The target is an anti-sigma factor antagonist from Chloroflexota. Its site spans several helices and their adjoining loops, mixing nonpolar side chains with polar and charged ones.

Target sequence: MIEIDVKQEDKVTIVELHGRLDSEGARKVRDELMPVAEAGSRVLLDMSDVDYMSSAGLRVLVMFYRKVDATAGAIVMTGLNQRIRDVMEMTGFLDFFSTSETREEALQALKS

The starting design was a 63-residue minibinder, with two helices joined by a long loop.

Starting sequence: PSRKERIAEAELRRLRALPEPLNVPGPGEEVTRAEYHRDVIELWEILLADARAKGRERRRRAA

Here is the predicted structure of the unmutated complex.
């Protein structure tokens, strides 16, 4: 099961995911994160405590990116471990979306 | 074509041409590798459609 923490730091919404992004986790993320994608939102998605991602998990992340993009927002993903990073590379999504190595770099990228 | 459109087109060509499904980690996964592969292709098809729709909208507004 995944746990979701949403925090606001200045104009950046920090979303921390903890645990497994499996089928049930993907439903929880969908239900809890889609409201975050408001017009012009700036989202830091911290994946540093995510240890597994199913195809349903990948789908919900893609859908969240689509919604943030559609509302003229910005999103940066950070903290991918090697297992999750490998999946993102094999599927092609690592280069498609904005990622950073550290939370501090993600915050700096989201300031404008 | 936009950067996102070019990326999506390139990824679809690559994924459709693979001789075997993506070798993604399987433990605890509820779908087969073939199903995972088709899911990924579908996601890129959605993203390509998004990019093309945005391109058409920009051209209509410019005309």
């Amino acid at each position: 099961m995944i746990e979701i923490d949403v925090k606001q730091e200045d104009k950046v919404t920090i979303v921390e995911l903890h645990g497994r992004l499996d089928s049930e986790g993907a439903r929880k993320v969908r239900d809890e994160l889609m409201p975050v994608a408001e017009a012009g939102s700036r989202v830091l998605l911290d994946m540093s405590d995510v240890d597994y991602m199913s195809s349903a998990g990948l789908r919900v992340l893609v859908m969240f990116y689509r919604k943030v993009d559609a509302t003229a927002g910005a999103i940066v993903m950070t903290g991918l471990n090697q297992r999750i990073r490998d999946v993102m590379e094999m599927t092609g999504f690592l280069d498609f979306f904005s990622t950073s190595e550290t939370r501090e770099e993600a915050l700096q990228a989201l300031k404008s | 074509p936009s950067r996102k459109e070019r990326i999506a087109e390139a990824e679809l060509r690559r994924l459709r041409a693979l001789p075997e499904p993506l070798n993604v980690p399987g433990p605890g996964e509820e779908v087969t590798r073939a199903e995972y592969h088709r899911d990924v292709i579908e996601l890129w098809e959605i993203l390509l459609a998004d990019a093309r729709a945005k391109g058409r909208e920009r051209r209509r507004r410019a005309a």

All the structures and outcomes described here were predicted by a model, and none was measured experimentally. Each trial was compared with the parent sequence, meaning the best design up to that point.

Trial 1 examined E30A and L47F. The binder's loop residue E30 had hydrogen-bonded to target S23, while L47, in the second helix, lay against target V62, R66, F93 and F96. Predicted binding was diminished. A30 made no lasting contact, and F47 no longer reached target F93. A lost hydrogen bond or an ill-fitting ring could each have been responsible.

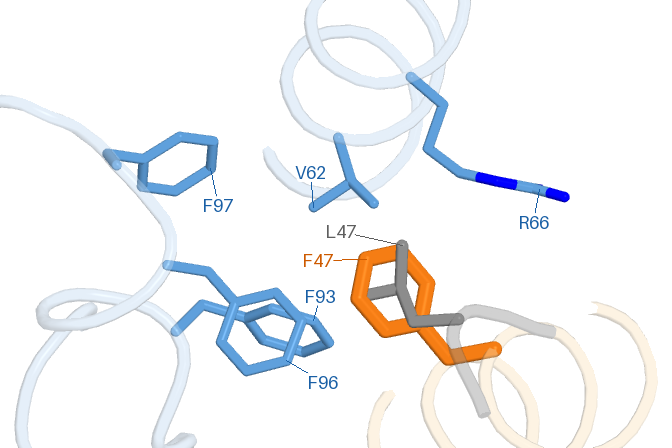
Binder L47F beside target V62, R66, F93 and F96, with the old side chain gray, the new one orange and target residues blue. Throughout, dashed lines are the polar contacts of just the one model drawn; the text counts only contacts that most of the models share.

Trial 2 made L47K at the same largely nonpolar patch. Introducing it greatly decreased predicted affinity, and the binder could no longer be placed reliably. Burying a charge beside target R66 and the phenylalanines was probably too costly.

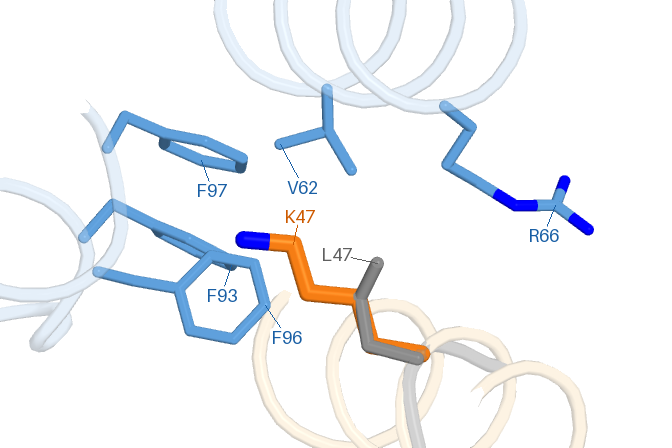
Binder L47K laid onto the parent's pose, with target V62, R66, F93 and F96.

Trial 3 combined I7L and L22Y. In the first helix, I7 had grazed target F96, and in the loop, L22 had rested on target M90 and T91. This binder was predicted to grip worse. Both replacements kept those partners, but binder E29 lost contacts with target Y52 and S54, suggesting that the loop had shifted.

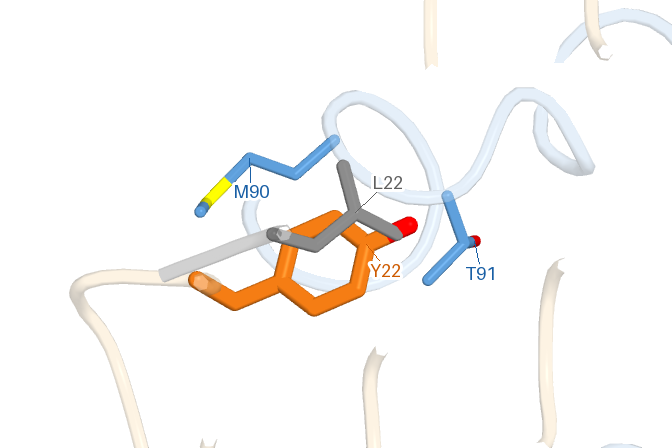
Binder L22Y with target M90 and T91.

In trial 4, L22F replaced that same leucine, and V24L replaced a loop valine that skimmed target M90. With these changes, modelled binding weakened. F22 stayed on target M90 and T91, L24 had no stable partner, and binder E29 again lost contacts. A ring at position 22 may unsettle the loop, though neither aromatic was tried alone.

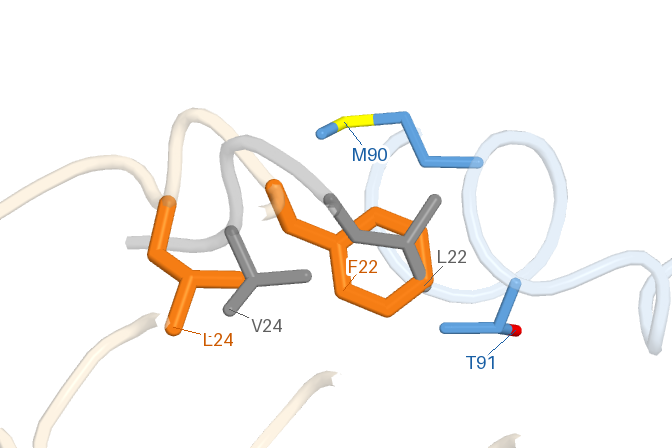
Binder L22F and V24L with target M90 and T91.

Trial 5 made E11N in the first helix, where the glutamate had leaned on target G92. Predicted engagement intensified, and the variant became the parent sequence. N11 only brushed target T91 and G92, so added contact did not explain the gain. A shorter, neutral polar group may have been easier to accommodate beside the target backbone.

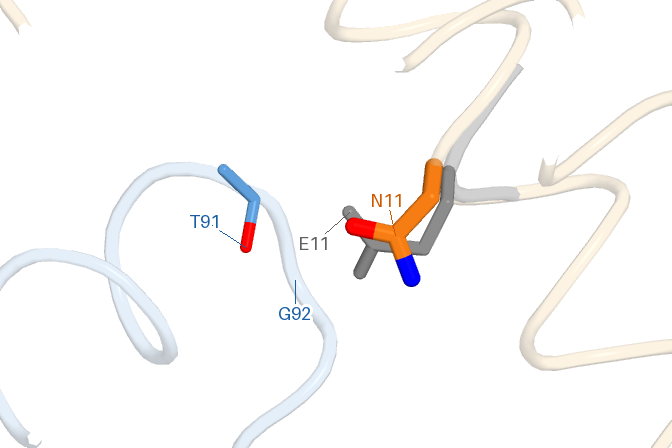
Binder E11N with target T91 and G92.

Trial 6 examined E30M and L47E. E30 had hydrogen-bonded to the side chain and backbone of target S23, and L47's patch now included target Y65. Computed binding was greatly diminished. M30 let go of the target, while E47 kept only target R66, forming a salt bridge. That ion pair was probably a poor exchange for nonpolar packing, although both changes could have contributed.

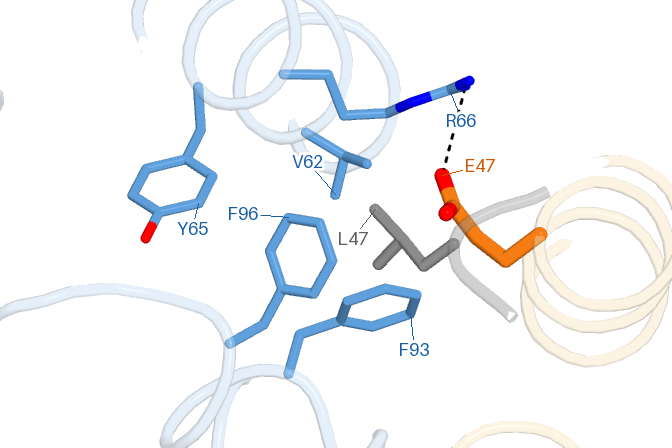
Binder L47E with target V62, Y65, R66, F93 and F96.

Trial 7 introduced E29R into the loop, where the glutamate had hydrogen-bonded to target Y52 and S55 and touched S54. Predicted affinity was essentially unchanged, and the change was not kept. R29 found no regular partner, while binder V24 gained contact with target V87. The glutamate's bonds were apparently dispensable or compensated for.

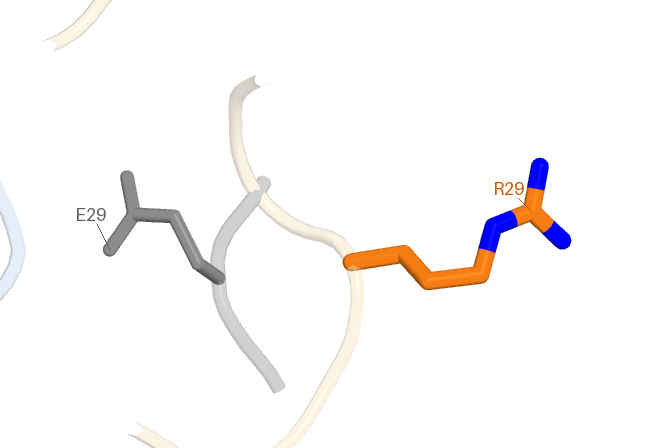
Binder E29R, with the old binder laid onto the new pose and no target residue near enough to draw.

Trial 8 paired N11Q with G28L. N11 had lightly touched target T91 and G92, as the loop's G28 had target R20 and Y52. The modelled grip was worse. Q11 kept the same faint contacts, and L28 grazed only target Y52. Either the longer amide or the loss of glycine's flexibility could account for the decline.

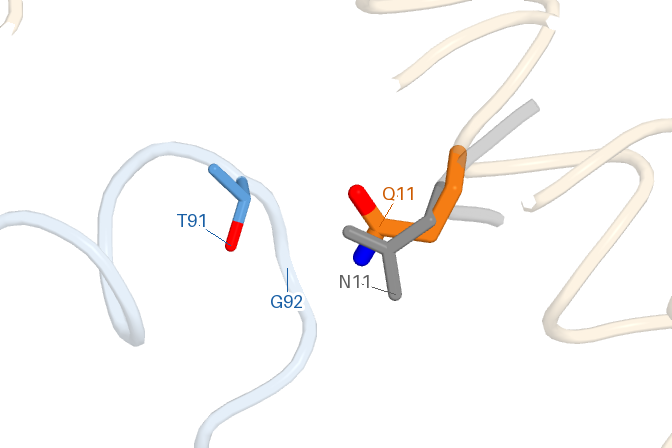
Binder N11Q with target T91 and G92.

Trial 9 made V40E and E42K in the second helix, where V40 had sat against target T91 and E42 had formed a salt bridge with target R59. Predicted binding weakened sharply, leaving no trustworthy arrangement of the complex. Plausibly, one change buried a carboxylate and the other set like charges together, but their effects were not separated.

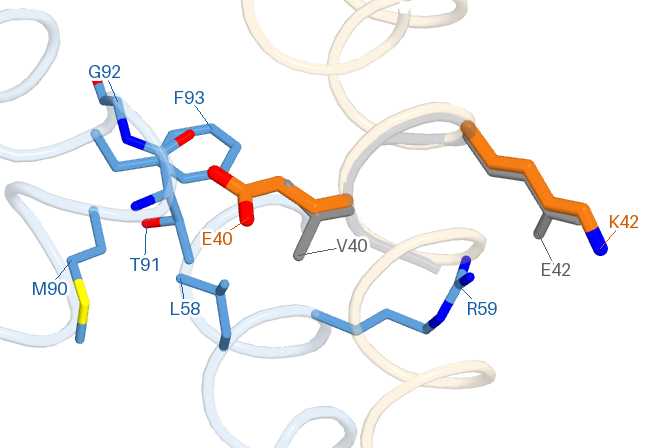
Binder V40E and E42K laid onto the parent's pose, with target L58, R59, T91 and F93.

Trial 10 combined R3D and L43M. R3 had hydrogen-bonded to the backbone of target D95, and L43 had nestled among target L58, R59, V62 and F93. Computed engagement persisted about unchanged, so the parent sequence stayed. D3 lost the bond, while M43 kept all those partners except V62, and binder D39 gained a salt bridge with target R59. Methionine seemed a passable nonpolar substitute.

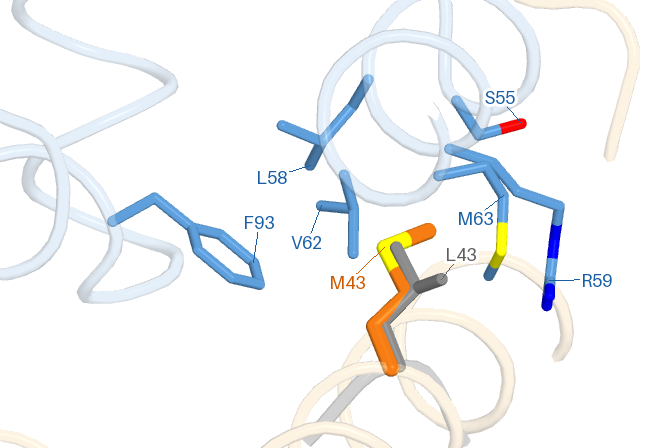
Binder L43M with target L58, R59, V62 and F93.

Trial 11 examined L15M, at a first-helix leucine just within reach of target M90 and T91. Predicted binding was largely unaffected, and the change was dropped. M15 settled against target T91, but this peripheral contact seemed to add little.

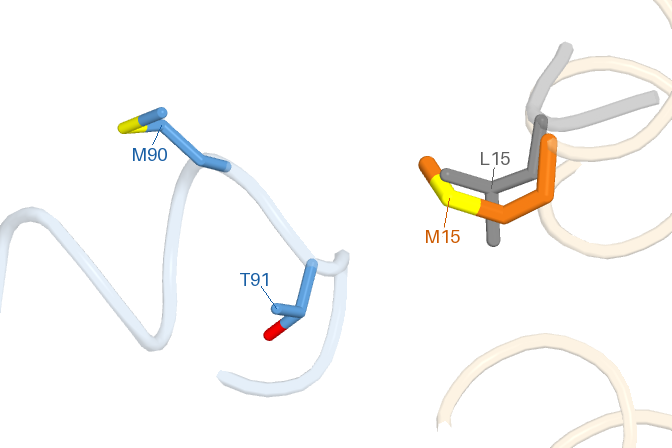
Binder L15M with target M90 and T91.

Trial 12 introduced V24P and E29R. V24 had by now been resting on target M90, and E29 still engaged target Y52, S54 and S55. The pair increased predicted affinity and was carried forward. P24 only skimmed target M90, and R29 had no lasting contact. However, binder G28 now made a backbone hydrogen bond to target Y52, and binder E30 gained a hydrogen bond to target S54. Since E29R alone had been neutral, the proline probably helped by restricting the loop's shape, either on its own or together with the arginine.

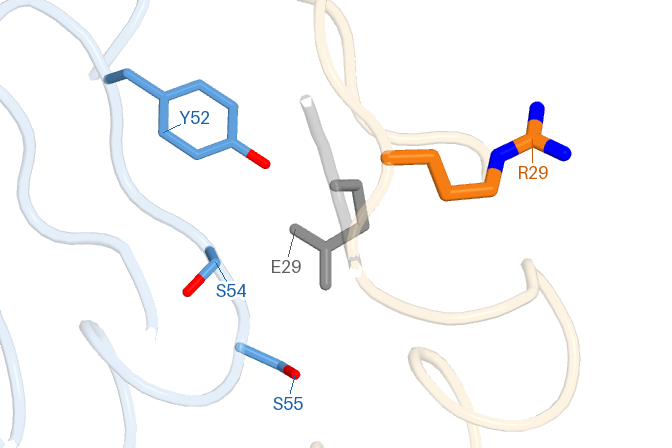
Binder E29R with target Y52, S54 and S55.

Trial 13 made R33L, at a second-helix position with no regular target contact. The binder was predicted to grip about the same, and the parent sequence stood. L33 found no partner either, which likely explains the indifference.

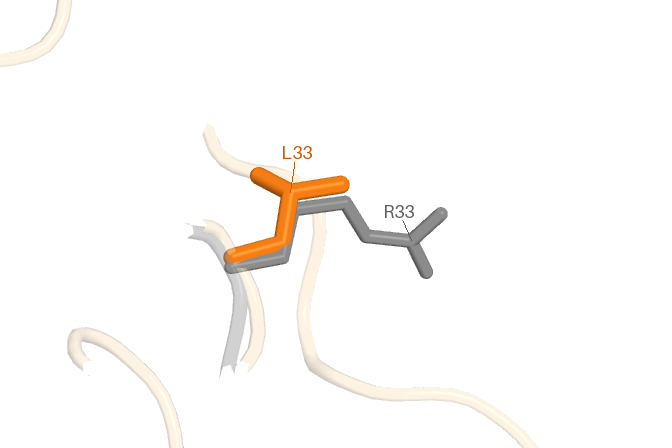
Binder R33L, with no target residue close enough to draw.

Trial 14 made L47N, replacing the leucine lodged among target V62, Y65, R66, F93 and F96. Modelled binding weakened greatly. N47 made only glancing contacts, and binder K4 and I7 came away from target F96. Because asparagine is uncharged, this suggested that the patch needed nonpolar bulk, and that avoiding charge was not enough.

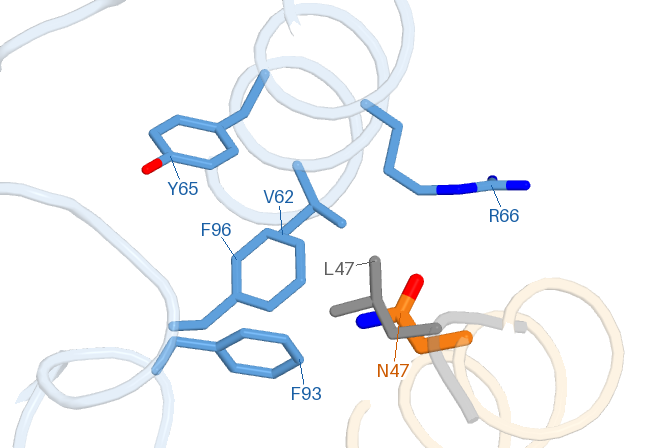
Binder L47N with target V62, Y65, R66, F93 and F96.

In trial 15, A17S changed a first-helix alanine that had no steady partner. Predicted engagement remained much the same, and the change was not retained. The serine likewise stayed off the target, so its hydroxyl presumably had little to offer.

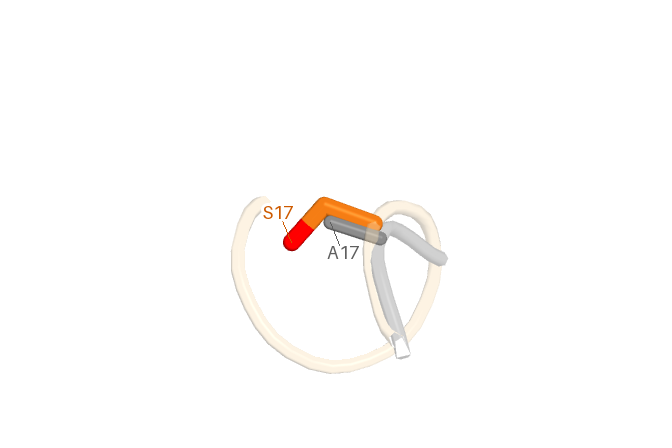
Binder A17S, with no target residue within drawing range.

Trial 16 examined L15Y and E42I. L15 had brushed target M90 and T91, and E42 had paired with target R59. Computed binding was diminished. Y15 lay against target T91 and hydrogen-bonded to the M90 backbone, while I42 lost touch with the target. The missing salt bridge may have outweighed the new bond, though the tyrosine could have carried its own cost.

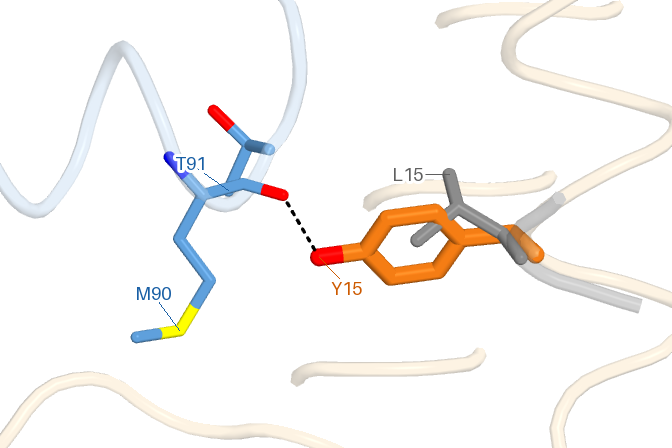
Binder L15Y with target M90 and T91.

Trial 17 introduced N11K and E30M. N11 had grazed target T91 and G92, while E30 had hydrogen-bonded to target S23 and S54, despite the like charge of nearby target D22. Predicted affinity decreased steeply. K11 gained a salt bridge with target D95 and a hydrogen bond to the G92 backbone, but M30 held nothing. Losing the loop's polar anchor, crowding position 11, or both may have been to blame.

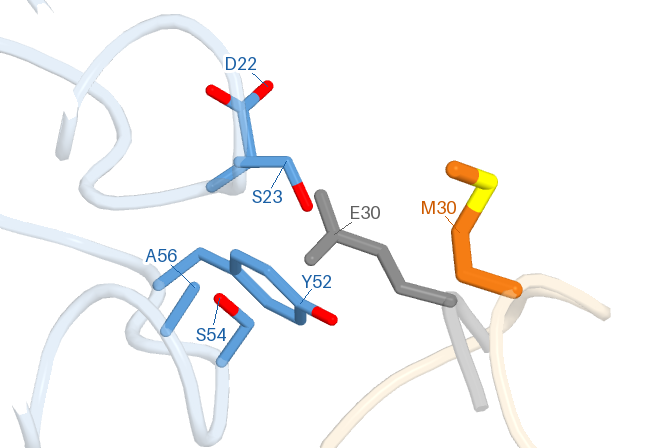
Binder E30M with target D22, S23, Y52 and S54.

Trial 18 made T32S, at a loop threonine without a persistent target contact. The expected grip was about the same, leaving the parent sequence in place. S32 also stayed clear, so the missing methyl group apparently mattered little.

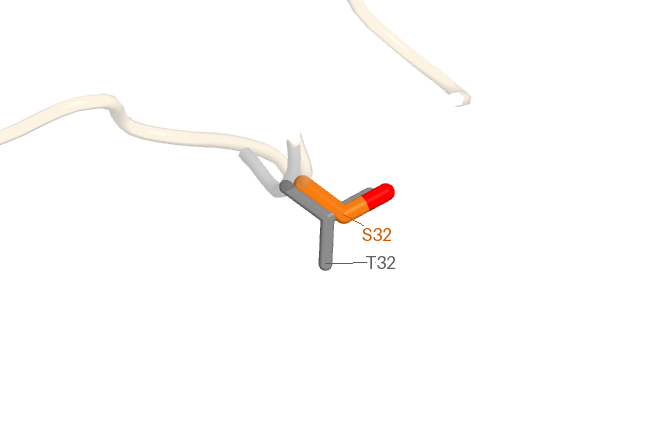
Binder T32S, with no target residue near enough to show.

Trial 19 made N11L, at the asparagine lightly touching target T91 and G92. With it, predicted binding weakened severely. L11 pressed against target G92, while binder R14 and L22 lost their hold on target M90, and binder I7 left target F96. A bulkier, nonpolar side chain here probably displaced the first helix.

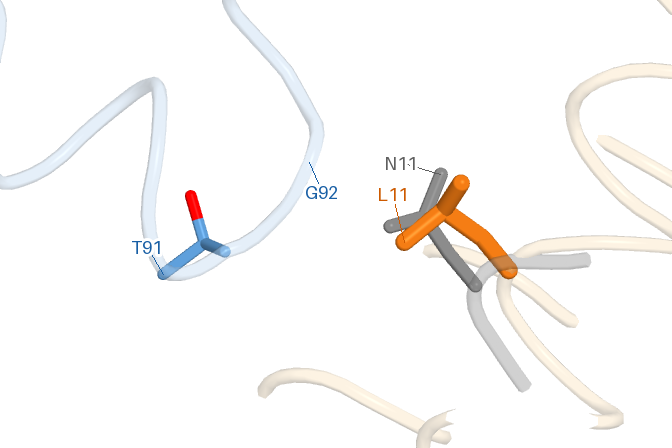
Binder N11L with target T91 and G92.

The best design was that of trial 12, carrying E11N, V24P and E29R. It was predicted to bind far better than the start, with a confidently modelled interface.

Final sequence: PSRKERIAEANLRRLRALPEPLNPPGPGREVTRAEYHRDVIELWEILLADARAKGRERRRRAA

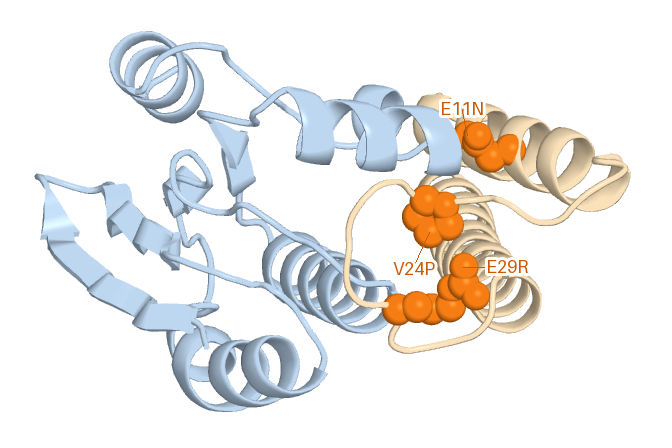
The final complex, with the target pale blue, the binder pale orange and the side chains that differ from the start as orange spheres.

Overall, the predictions favored a second helix with a nonpolar face, formed by binder V40, L43, W44 and L47, over target L58, V62, T91, F93 and F96. Leucine at 47 was the clearest preference, whereas position 43 appeared to tolerate methionine. Complementary charges bordered this core, with binder E42 meeting target R59, binder D50 meeting target R66, and binder K4 and K54 meeting target D69. Of these charges only E42 was varied, and never alone.

In the binder's first helix, the predictions preferred a short, neutral asparagine at 11. In the loop, they favored proline at 24 alongside arginine at 29, with E30 bonding to target S23 and S54. Every variant lacking that glutamate fared worse, though each carried a second change. The choices to avoid were polar or charged residues at 47 and leucine at 11. Less certainly, the predictions also disfavored other long side chains at 11, aromatic rings at 22 or 47, a charge at 40 and loss of the acid at 42.